Student: The target is shikimate kinase from Flaviflexus: MIILVGPPGTGVRELVTILESRGRTTVDSDRLAEEREGMPLSDLAISGGPTRYAEAERDAALAALDSGADIVVLGSGALGNAEGDDQGAAVRSRIDHAIAAGATKVFLTAAPKQLLDRSGLNVPRSVAIGSPRSMYLTQLKSRSPLYEADAAVVDTTDGDWEALADQIETL

The starting minibinder is: SKELEEAYSILEYIFMAVVMSGTEQAKRTAERFLERLSKEPAMRRLLRESKAARDLWKEIEEEIAR

Predicted starting complex, target first:
């Protein structure tokens, strides 16, 4: 089992498409969360708030890790928001057990400019309020130790998805 | 107060969720949820007392209209 973690904007969907074309089974925990909640994750975030979203994200991440798929993609907040964060503790423990059983954790990352571009955060907005770019970068900084722990790091900046899939399959 | 801090955090969370999604569905959901929030006592008080909250509310409306 290969466990993919990281922030939004790494191009994980493009990478997973290549791995699927090579015959890998895949589970995306965000898709699973939408299915389990009966709504898009954007609706859950807006109407349910951060606590409801985190619970749904956790439960879907645990289900994805138990799915038996070759490739498991976890939601960007599934590991928590900072080191020692109780919110992500169950998912981090499950990942540790999976690694002990032979799974590979992969931290997908990219240059910050590329992460922002792929996430649509470089669109001009009013500057009167704290920017979504600043909120994203602050969250990335606090979550990065959780992504990086016991993980192989794979940089997706250049977007050579075939080469990146080769790299992941040789870990 | 804690209630006003929580009300402000709800607005920040909605703003980020709309921006990250960018979909018409998310914008319509946010529009409906803002209408319900505008009737809540803590939110009404926040909007009366805080220029930062009024500015943030306007930013969310601009994003919905984008």
């Amino acid at each position: 089992m290969i466990i993919l973690v990281g922030p939004p904007g790494t191009g994980v969907r493009e990478l997973v498409t290549i791995l699927e074309s090579r015959g890998r089974t895949t589970v995306d925990s965000d898709r699973l969360a939408e299915e389990r909640e009966g709504m898009p994750l954007s609706d859950l975030a807006i109407s349910g708030g951060p606590t409801r979203y985190a619970e749904a994200e956790r439960d879907a991440a645990l289900a994805a890790l138990d799915s038996g798929a070759d490739i498991v993609v976890l939601g960007s907040g599934a590991l928590g928001n900072a080191e020692g964060d109780d919110q992500g503790a169950a998912v981090r423990s499950r990942i540790d057990h999976a690694i002990a059983a032979g799974a590979t954790k992969v931290f997908l990352t990219a240059a910050p400019k590329q992460l922002l571009d792929r996430s649509g955060l470089n669109v001009p907005r009013s500057v009167a309020i704290g920017s979504p770019r600043s909120m994203y970068l602050t969250q990335l900084k606090s979550r990065s130790p959780l992504y990086e722990a016991d993980a192989a790091v794979v940089d997706t900046t250049d977007g050579d998805w075939e080469a990146l899939a080769d790299q992941i399959e040789t870990l | 107060s804690k209630e006003l801090e929580e009300a402000y955090s709800i607005l920040e969370y909605i703003f980020m969720a709309v921006v990250m999604s960018g979909t018409e569905q998310a914008k319509r959901t946010a529009e409906r949820f803002l209408e319900r929030l505008s009737k809540e006592p803590a939110m009404r008080r926040l909007l009366r007392e805080s220029k930062a909250a009024r500015d943030l509310w306007k930013e969310i409306e601009e994003e919905i209209a984008r």

All structures and binding outcomes here are computed, not measured.

The binder's Met20, in helix 1, packs against the target's Pro8, Ser119 and Leu121. Would M20V be preferred over the start, our first reference?

Tutor: No, the reference is predicted to bind better. The mutant has no reliable pose, but valine is probably too short to reach those residues.

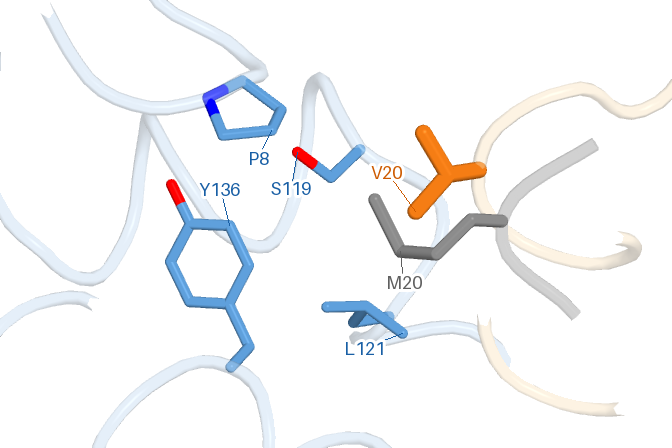
M20V, with the old side chain gray, the new one orange, and target Pro8, Ser119, Leu121 and Tyr136 blue. Throughout, dashed lines are the polar contacts of just the one model drawn; the text follows the consensus of the predictions, so the two can differ.

Student: In helix 4, Asp55 grazes target Ile129, and Glu59 hydrogen-bonds to target Ser126. Does D55L with E59W gain or lose affinity?

Tutor: It loses predicted affinity, and its placement is uncertain. Losing the hydrogen bond or adding greasy bulk could be responsible.

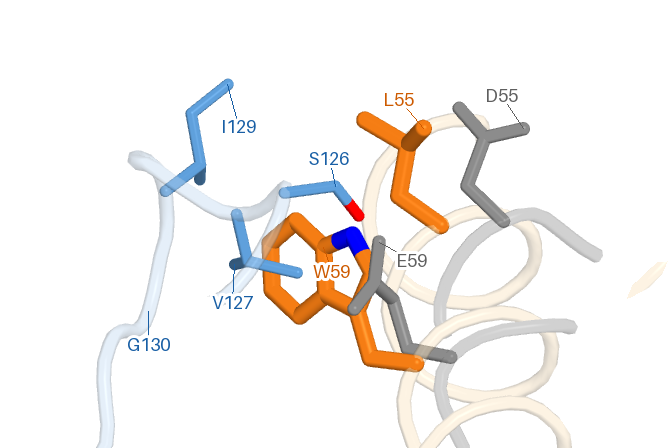
D55L and E59W near target Ser126, Val127 and Ile129.

Student: Met16 in helix 1 lies against target Pro132, Met135 and Tyr136, and Phe33 in helix 2 against target Ile46 and Ser47. Is M16F with F33W worse at binding?

Tutor: Yes, far worse in the prediction, with no dependable pose. Larger rings may crowd either patch.

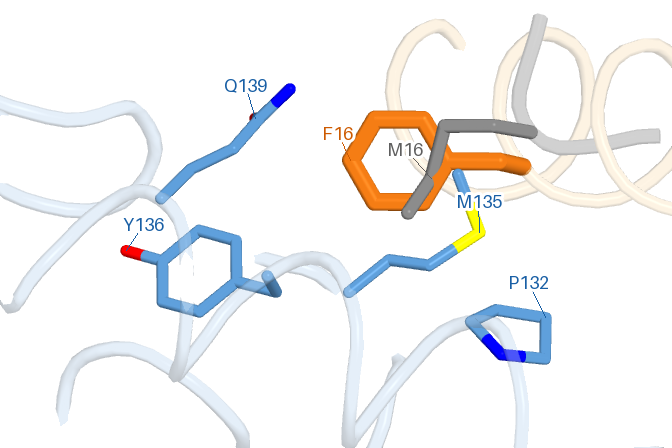
M16F near target Pro132, Met135 and Tyr136.

Student: Glu62 in helix 4 brushes target Ser126. What does E62D do to affinity?

Tutor: Predicted affinity hardly moves. The shorter aspartate keeps the charge but makes no steady contact, so that touch seems dispensable.

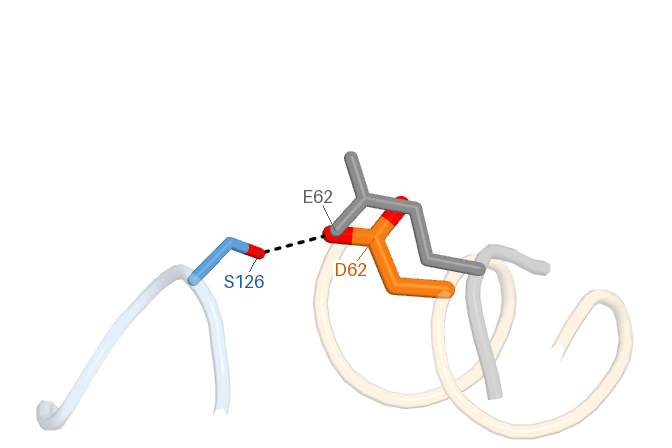
E62D near target Ser126.

Student: Would D55E with E59A, changing the residues beside target Ile129 and Ser126, strengthen the grip?

Tutor: No, modelled binding stays roughly level. Glu55 skims target Val127 and Ala128, and Ala59 skims target Val127 and Ile129. Glu59's hydrogen bond appears expendable, which points toward the new hydrophobic side chains as the trouble in D55L with E59W.

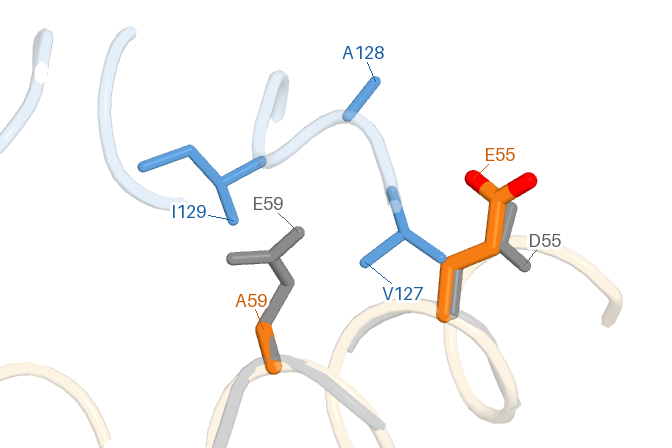
D55E and E59A near target Val127, Ala128 and Ile129, with the old binder laid onto the new pose.

Student: Leu56 in helix 4 just reaches target Ile129. Would L56F be preferred?

Tutor: No, the reference is predicted to bind far better, and the mutant cannot be placed reliably. So light a contact doesn't explain that; perhaps the ring disrupts the binder's own packing.

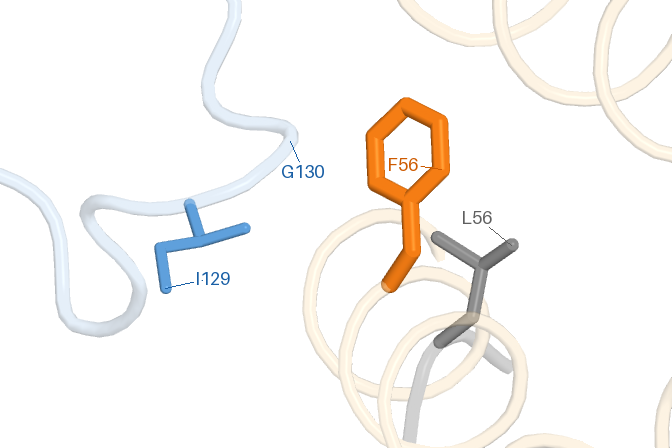
L56F near target Ile129 and Gly130.

Student: Thr29 in helix 2 hydrogen-bonds to target Asp43 and rests on target Ile46, while Asp55 grazes target Ile129. Does T29S with D55N gain or lose affinity?

Tutor: It loses computed affinity and has no clear pose. Serine keeps the hydroxyl but lacks a methyl that may aid packing, though D55N could also contribute.

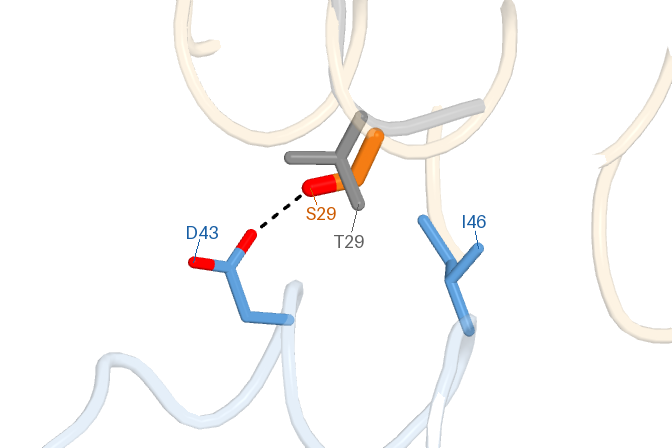
T29S near target Asp43 and Ile46.

Student: Ala52 in helix 4 lightly touches target Ile129. Is A52L worse at binding?

Tutor: No, the predictions are comparable. Leucine still only brushes that isoleucine, so its extra carbons apparently add little packing.

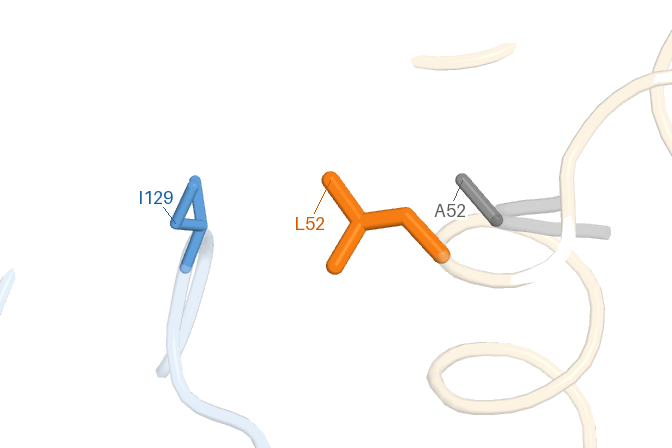
A52L near target Ile129.

Student: Ile14 in helix 1 grazes target Ile46, which Phe33 also covers. What does I14M with F33L do to affinity?

Tutor: It reduces predicted affinity, leaving the pose uncertain. Both residues stay hydrophobic, so altered shape at either position may be the cause.

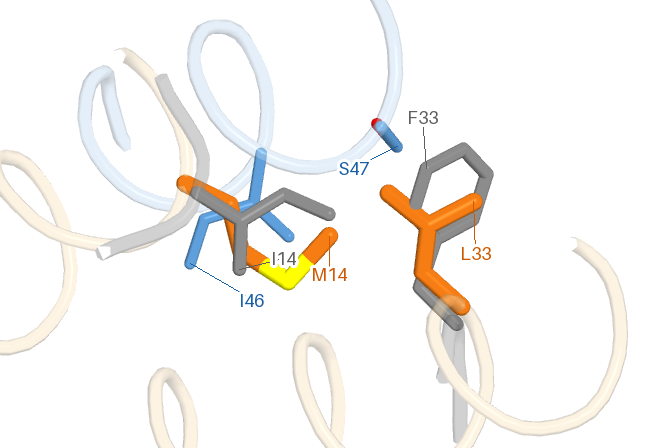
I14M and F33L near target Ile46 and Ser47.

Student: Val19 in helix 1 sits against target Arg125 and Pro132. Would V19W strengthen the grip?

Tutor: No, it weakens the modelled grip, and no trustworthy pose emerges. Tryptophan is probably too large for valine's space.

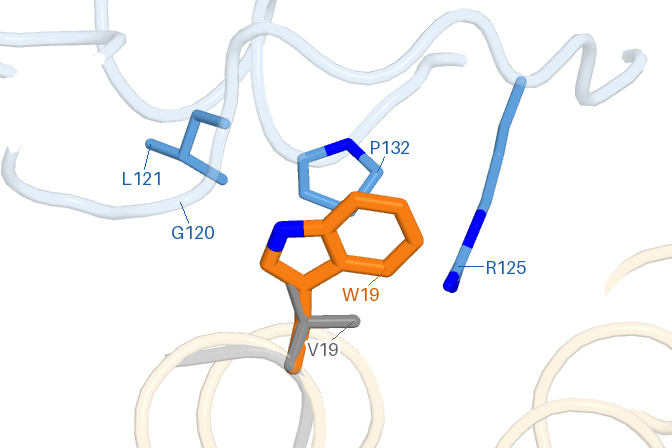
V19W near target Leu121, Arg125 and Pro132.

Student: Ser21 in helix 1 skims target Ser42, and Glu62 skims target Ser126. Would S21D with E62F be preferred?

Tutor: No, predicted binding favors the reference, and the new contacts are unresolved. Aspartate might be repelled by the target's nearby Asp43, but neither edit is isolated.

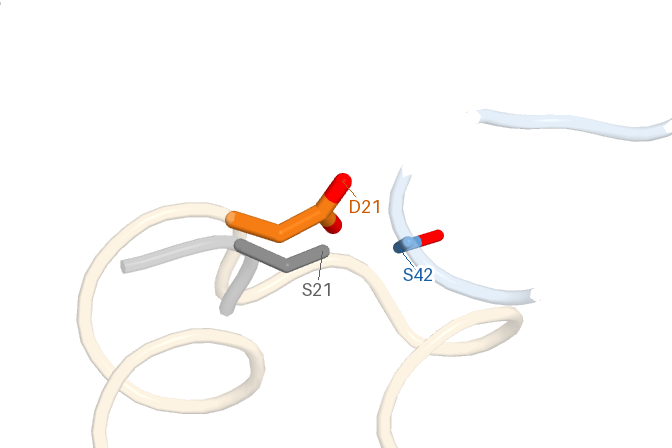
S21D near target Ser42.

Student: In helix 2, Gln25 contacts target Pro40 and hydrogen-bonds to target Asp43, while Ala30 rests on target Ile46. Does Q25T with A30W gain or lose affinity?

Tutor: It loses a great deal of predicted affinity and lacks a settled pose. Threonine may fall short of the aspartate, or tryptophan may not fit where alanine does.

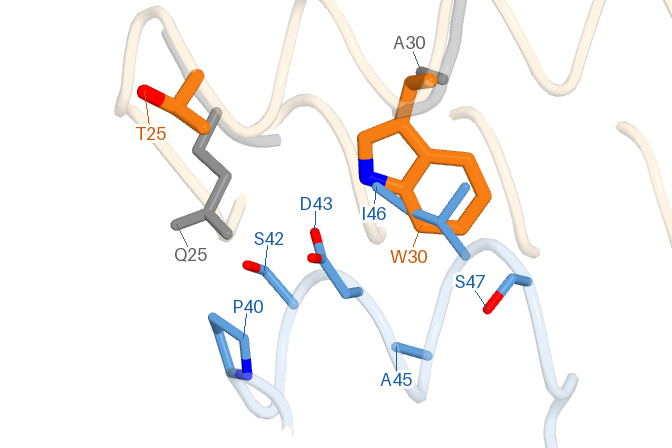
Q25T and A30W laid onto the earlier design's pose, near target Pro40, Asp43 and Ile46.

Student: Ala26 in helix 2 brushes target Ser42, Asp43 and Ile46, and Asp55 brushes target Ile129. Is A26I with D55S worse at binding?

Tutor: Yes, it is predicted to be worse, with uncertain placement. Branched isoleucine could push helix 2 away from the target, although D55S may share the blame.

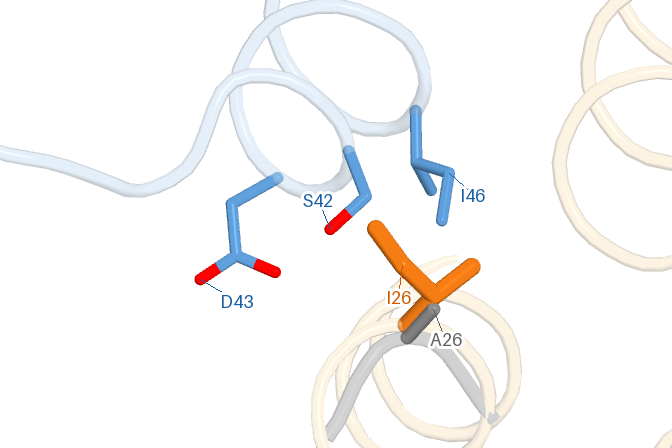
A26I laid onto the earlier design's pose, near target Ser42, Asp43 and Ile46.

Student: Returning to Met16, against target Pro132, Met135 and Tyr136, what does M16A alone do to affinity?

Tutor: It reduces computed affinity. There is no reliable pose, but a lone methyl probably leaves that hydrophobic patch poorly covered.

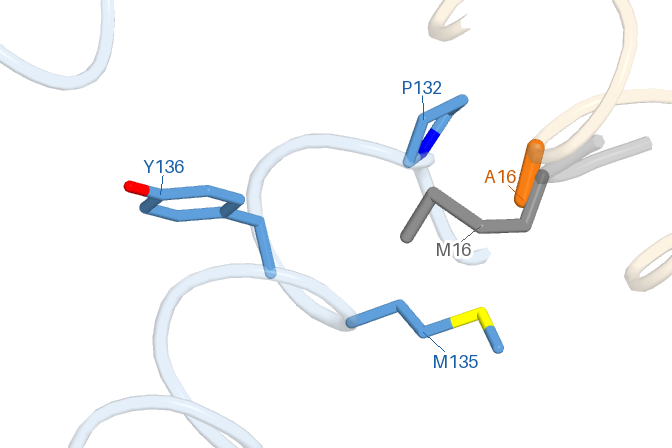
M16A near target Pro132, Met135 and Tyr136.

Student: In helix 1, Ser9 has no lasting target contact, and Phe15 leans on target Pro132. Would S9R with F15Y strengthen the grip?

Tutor: Yes, it strengthens predicted binding, and this mutant replaces the start as the reference. Tyr15 keeps the proline contact, and Arg9 finds no steady partner, so the contacts don't explain the gain or single out either edit.

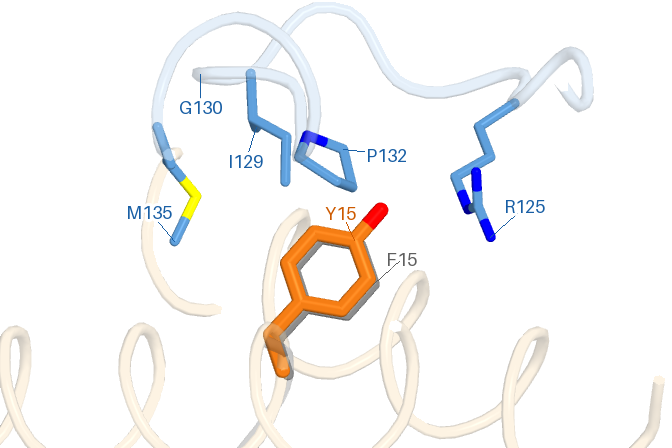
F15Y near target Arg125, Pro132 and Met135.

Student: Ile10 in helix 1 makes no steady contact with the target. Would I10H be preferred over this new reference?

Tutor: Yes, it is predicted to bind far better and is carried forward. His10 hydrogen-bonds to the backbone of target Ile46 and lies against target Gly49 and Pro50. Its ring offers a polar anchor that isoleucine cannot, which likely explains the gain. Elsewhere, Ala17 and Met20 pick up target Ser42 and Ser119 respectively, while Tyr13 leaves target Ala45 and Gly49.

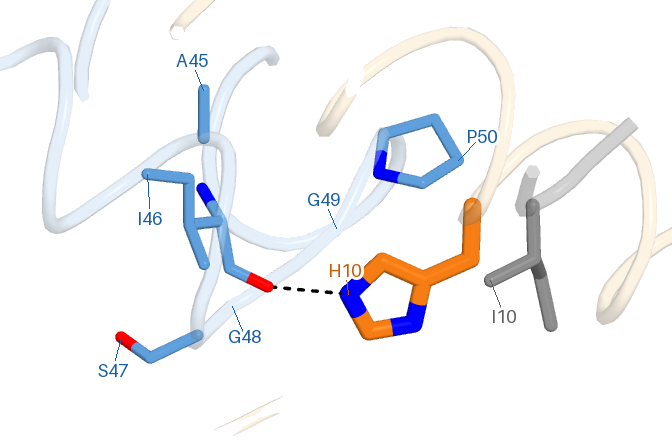
I10H near target Ile46, Gly49 and Pro50.

Student: In helix 1, Tyr13 now rests on target Pro50 and Tyr53, and Val18 grazes target Ile46. Does Y13L with V18M gain or lose affinity?

Tutor: Neither; predicted affinity is conserved, and the reference stays. Leu13 covers target Ala45, Gly49 and Pro50, perhaps trading one set of contacts for an equivalent one. Met18 still only grazes target Ile46.

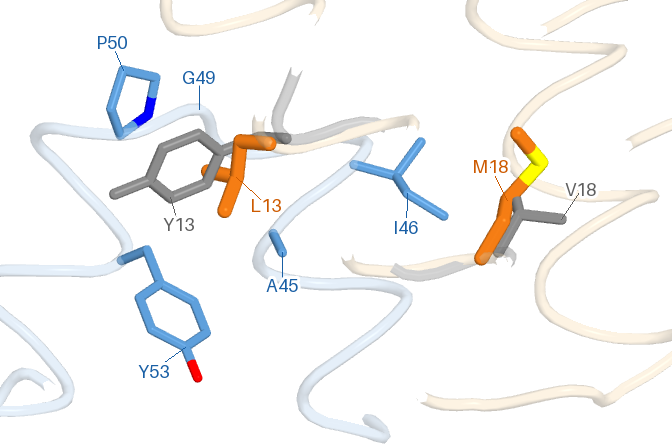
Y13L and V18M near target Ala45, Ile46, Pro50 and Tyr53.

Student: Ala30 sits on target Ile46, and the binder's terminal Arg66 lies near the target's like-charged Arg125. Is A30W with R66S worse at binding?

Tutor: Yes, far worse by prediction. Trp30 hardly meets target Ile46, and Ala17 loses its contact there, although His10 gains a hydrogen bond to the backbone of target Ala45. Ser66 has no steady partner. Removing a repulsion should do little harm, and both mutants containing A30W fare badly, so tryptophan's bulk is the likelier cause.

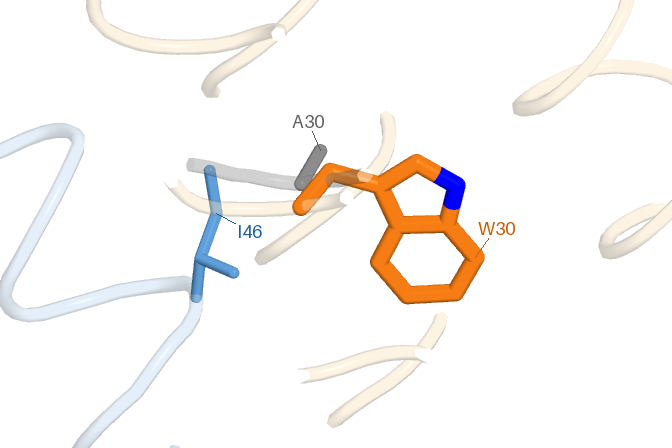
A30W near target Ile46.

Student: Phe33 covers target Ile46 and Ser47. What does F33T do to affinity?

Tutor: It raises predicted affinity and is kept. Thr33 still contacts target Ile46, Arg36 gains a hydrogen bond to the backbone of target Ser47, and Gln25 settles against target Asp43, though Met20 loses target Ser119 and Leu121. A compact residue may let helix 2 seat better. Tryptophan and leucine are both larger, but they come with other edits on an earlier reference.

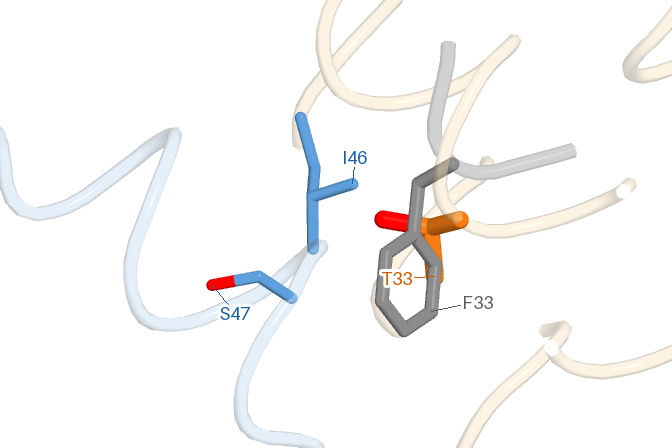
F33T near target Ile46 and Ser47.

Student: Which design comes out best overall?

Tutor: The one carrying S9R, I10H, F15Y and F33T, predicted to bind far better than the start: SKELEEAYRHLEYIYMAVVMSGTEQAKRTAERTLERLSKEPAMRRLLRESKAARDLWKEIEEEIAR

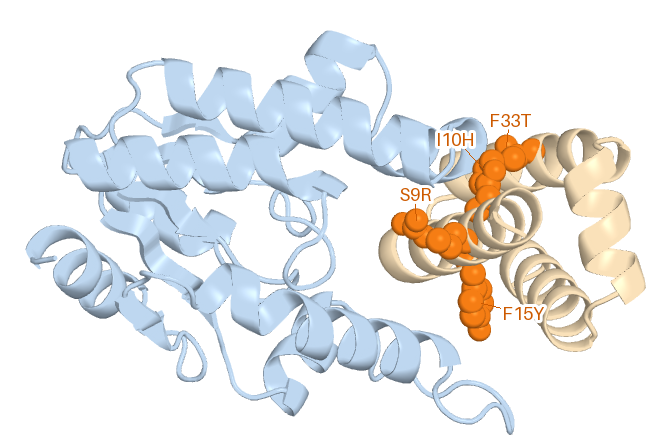
The final complex, with the target pale blue, the binder pale orange and side chains that differ from the start as orange spheres.

Student: What does this target want from a binder?

Tutor: The predictions favor a close fit around target Ile46, supplied by the binder's Ile14, Ala17, Thr29 and Thr33, with small residues at 26 and 30. Polar side chains surround that patch: His10 and Arg36 hydrogen-bond to the target backbone, Gln25 and Thr29 to target Asp43, and Glu6 to target Thr51. Position 13 appears to accept tyrosine or leucine against target Pro50.

They also favor hydrophobic cover of target Pro132 and Met135 from Tyr15 and Met16, with a modest Val19 alongside and a long Met20 reaching target Pro8. Helix 4 supplies a salt bridge from Glu63 to target Arg125 and tolerates some edits at 52, 55, 59 and 62. The predictions disfavor shortening Met16 or Met20, and placing large aromatic rings at 19, 56 and probably 30.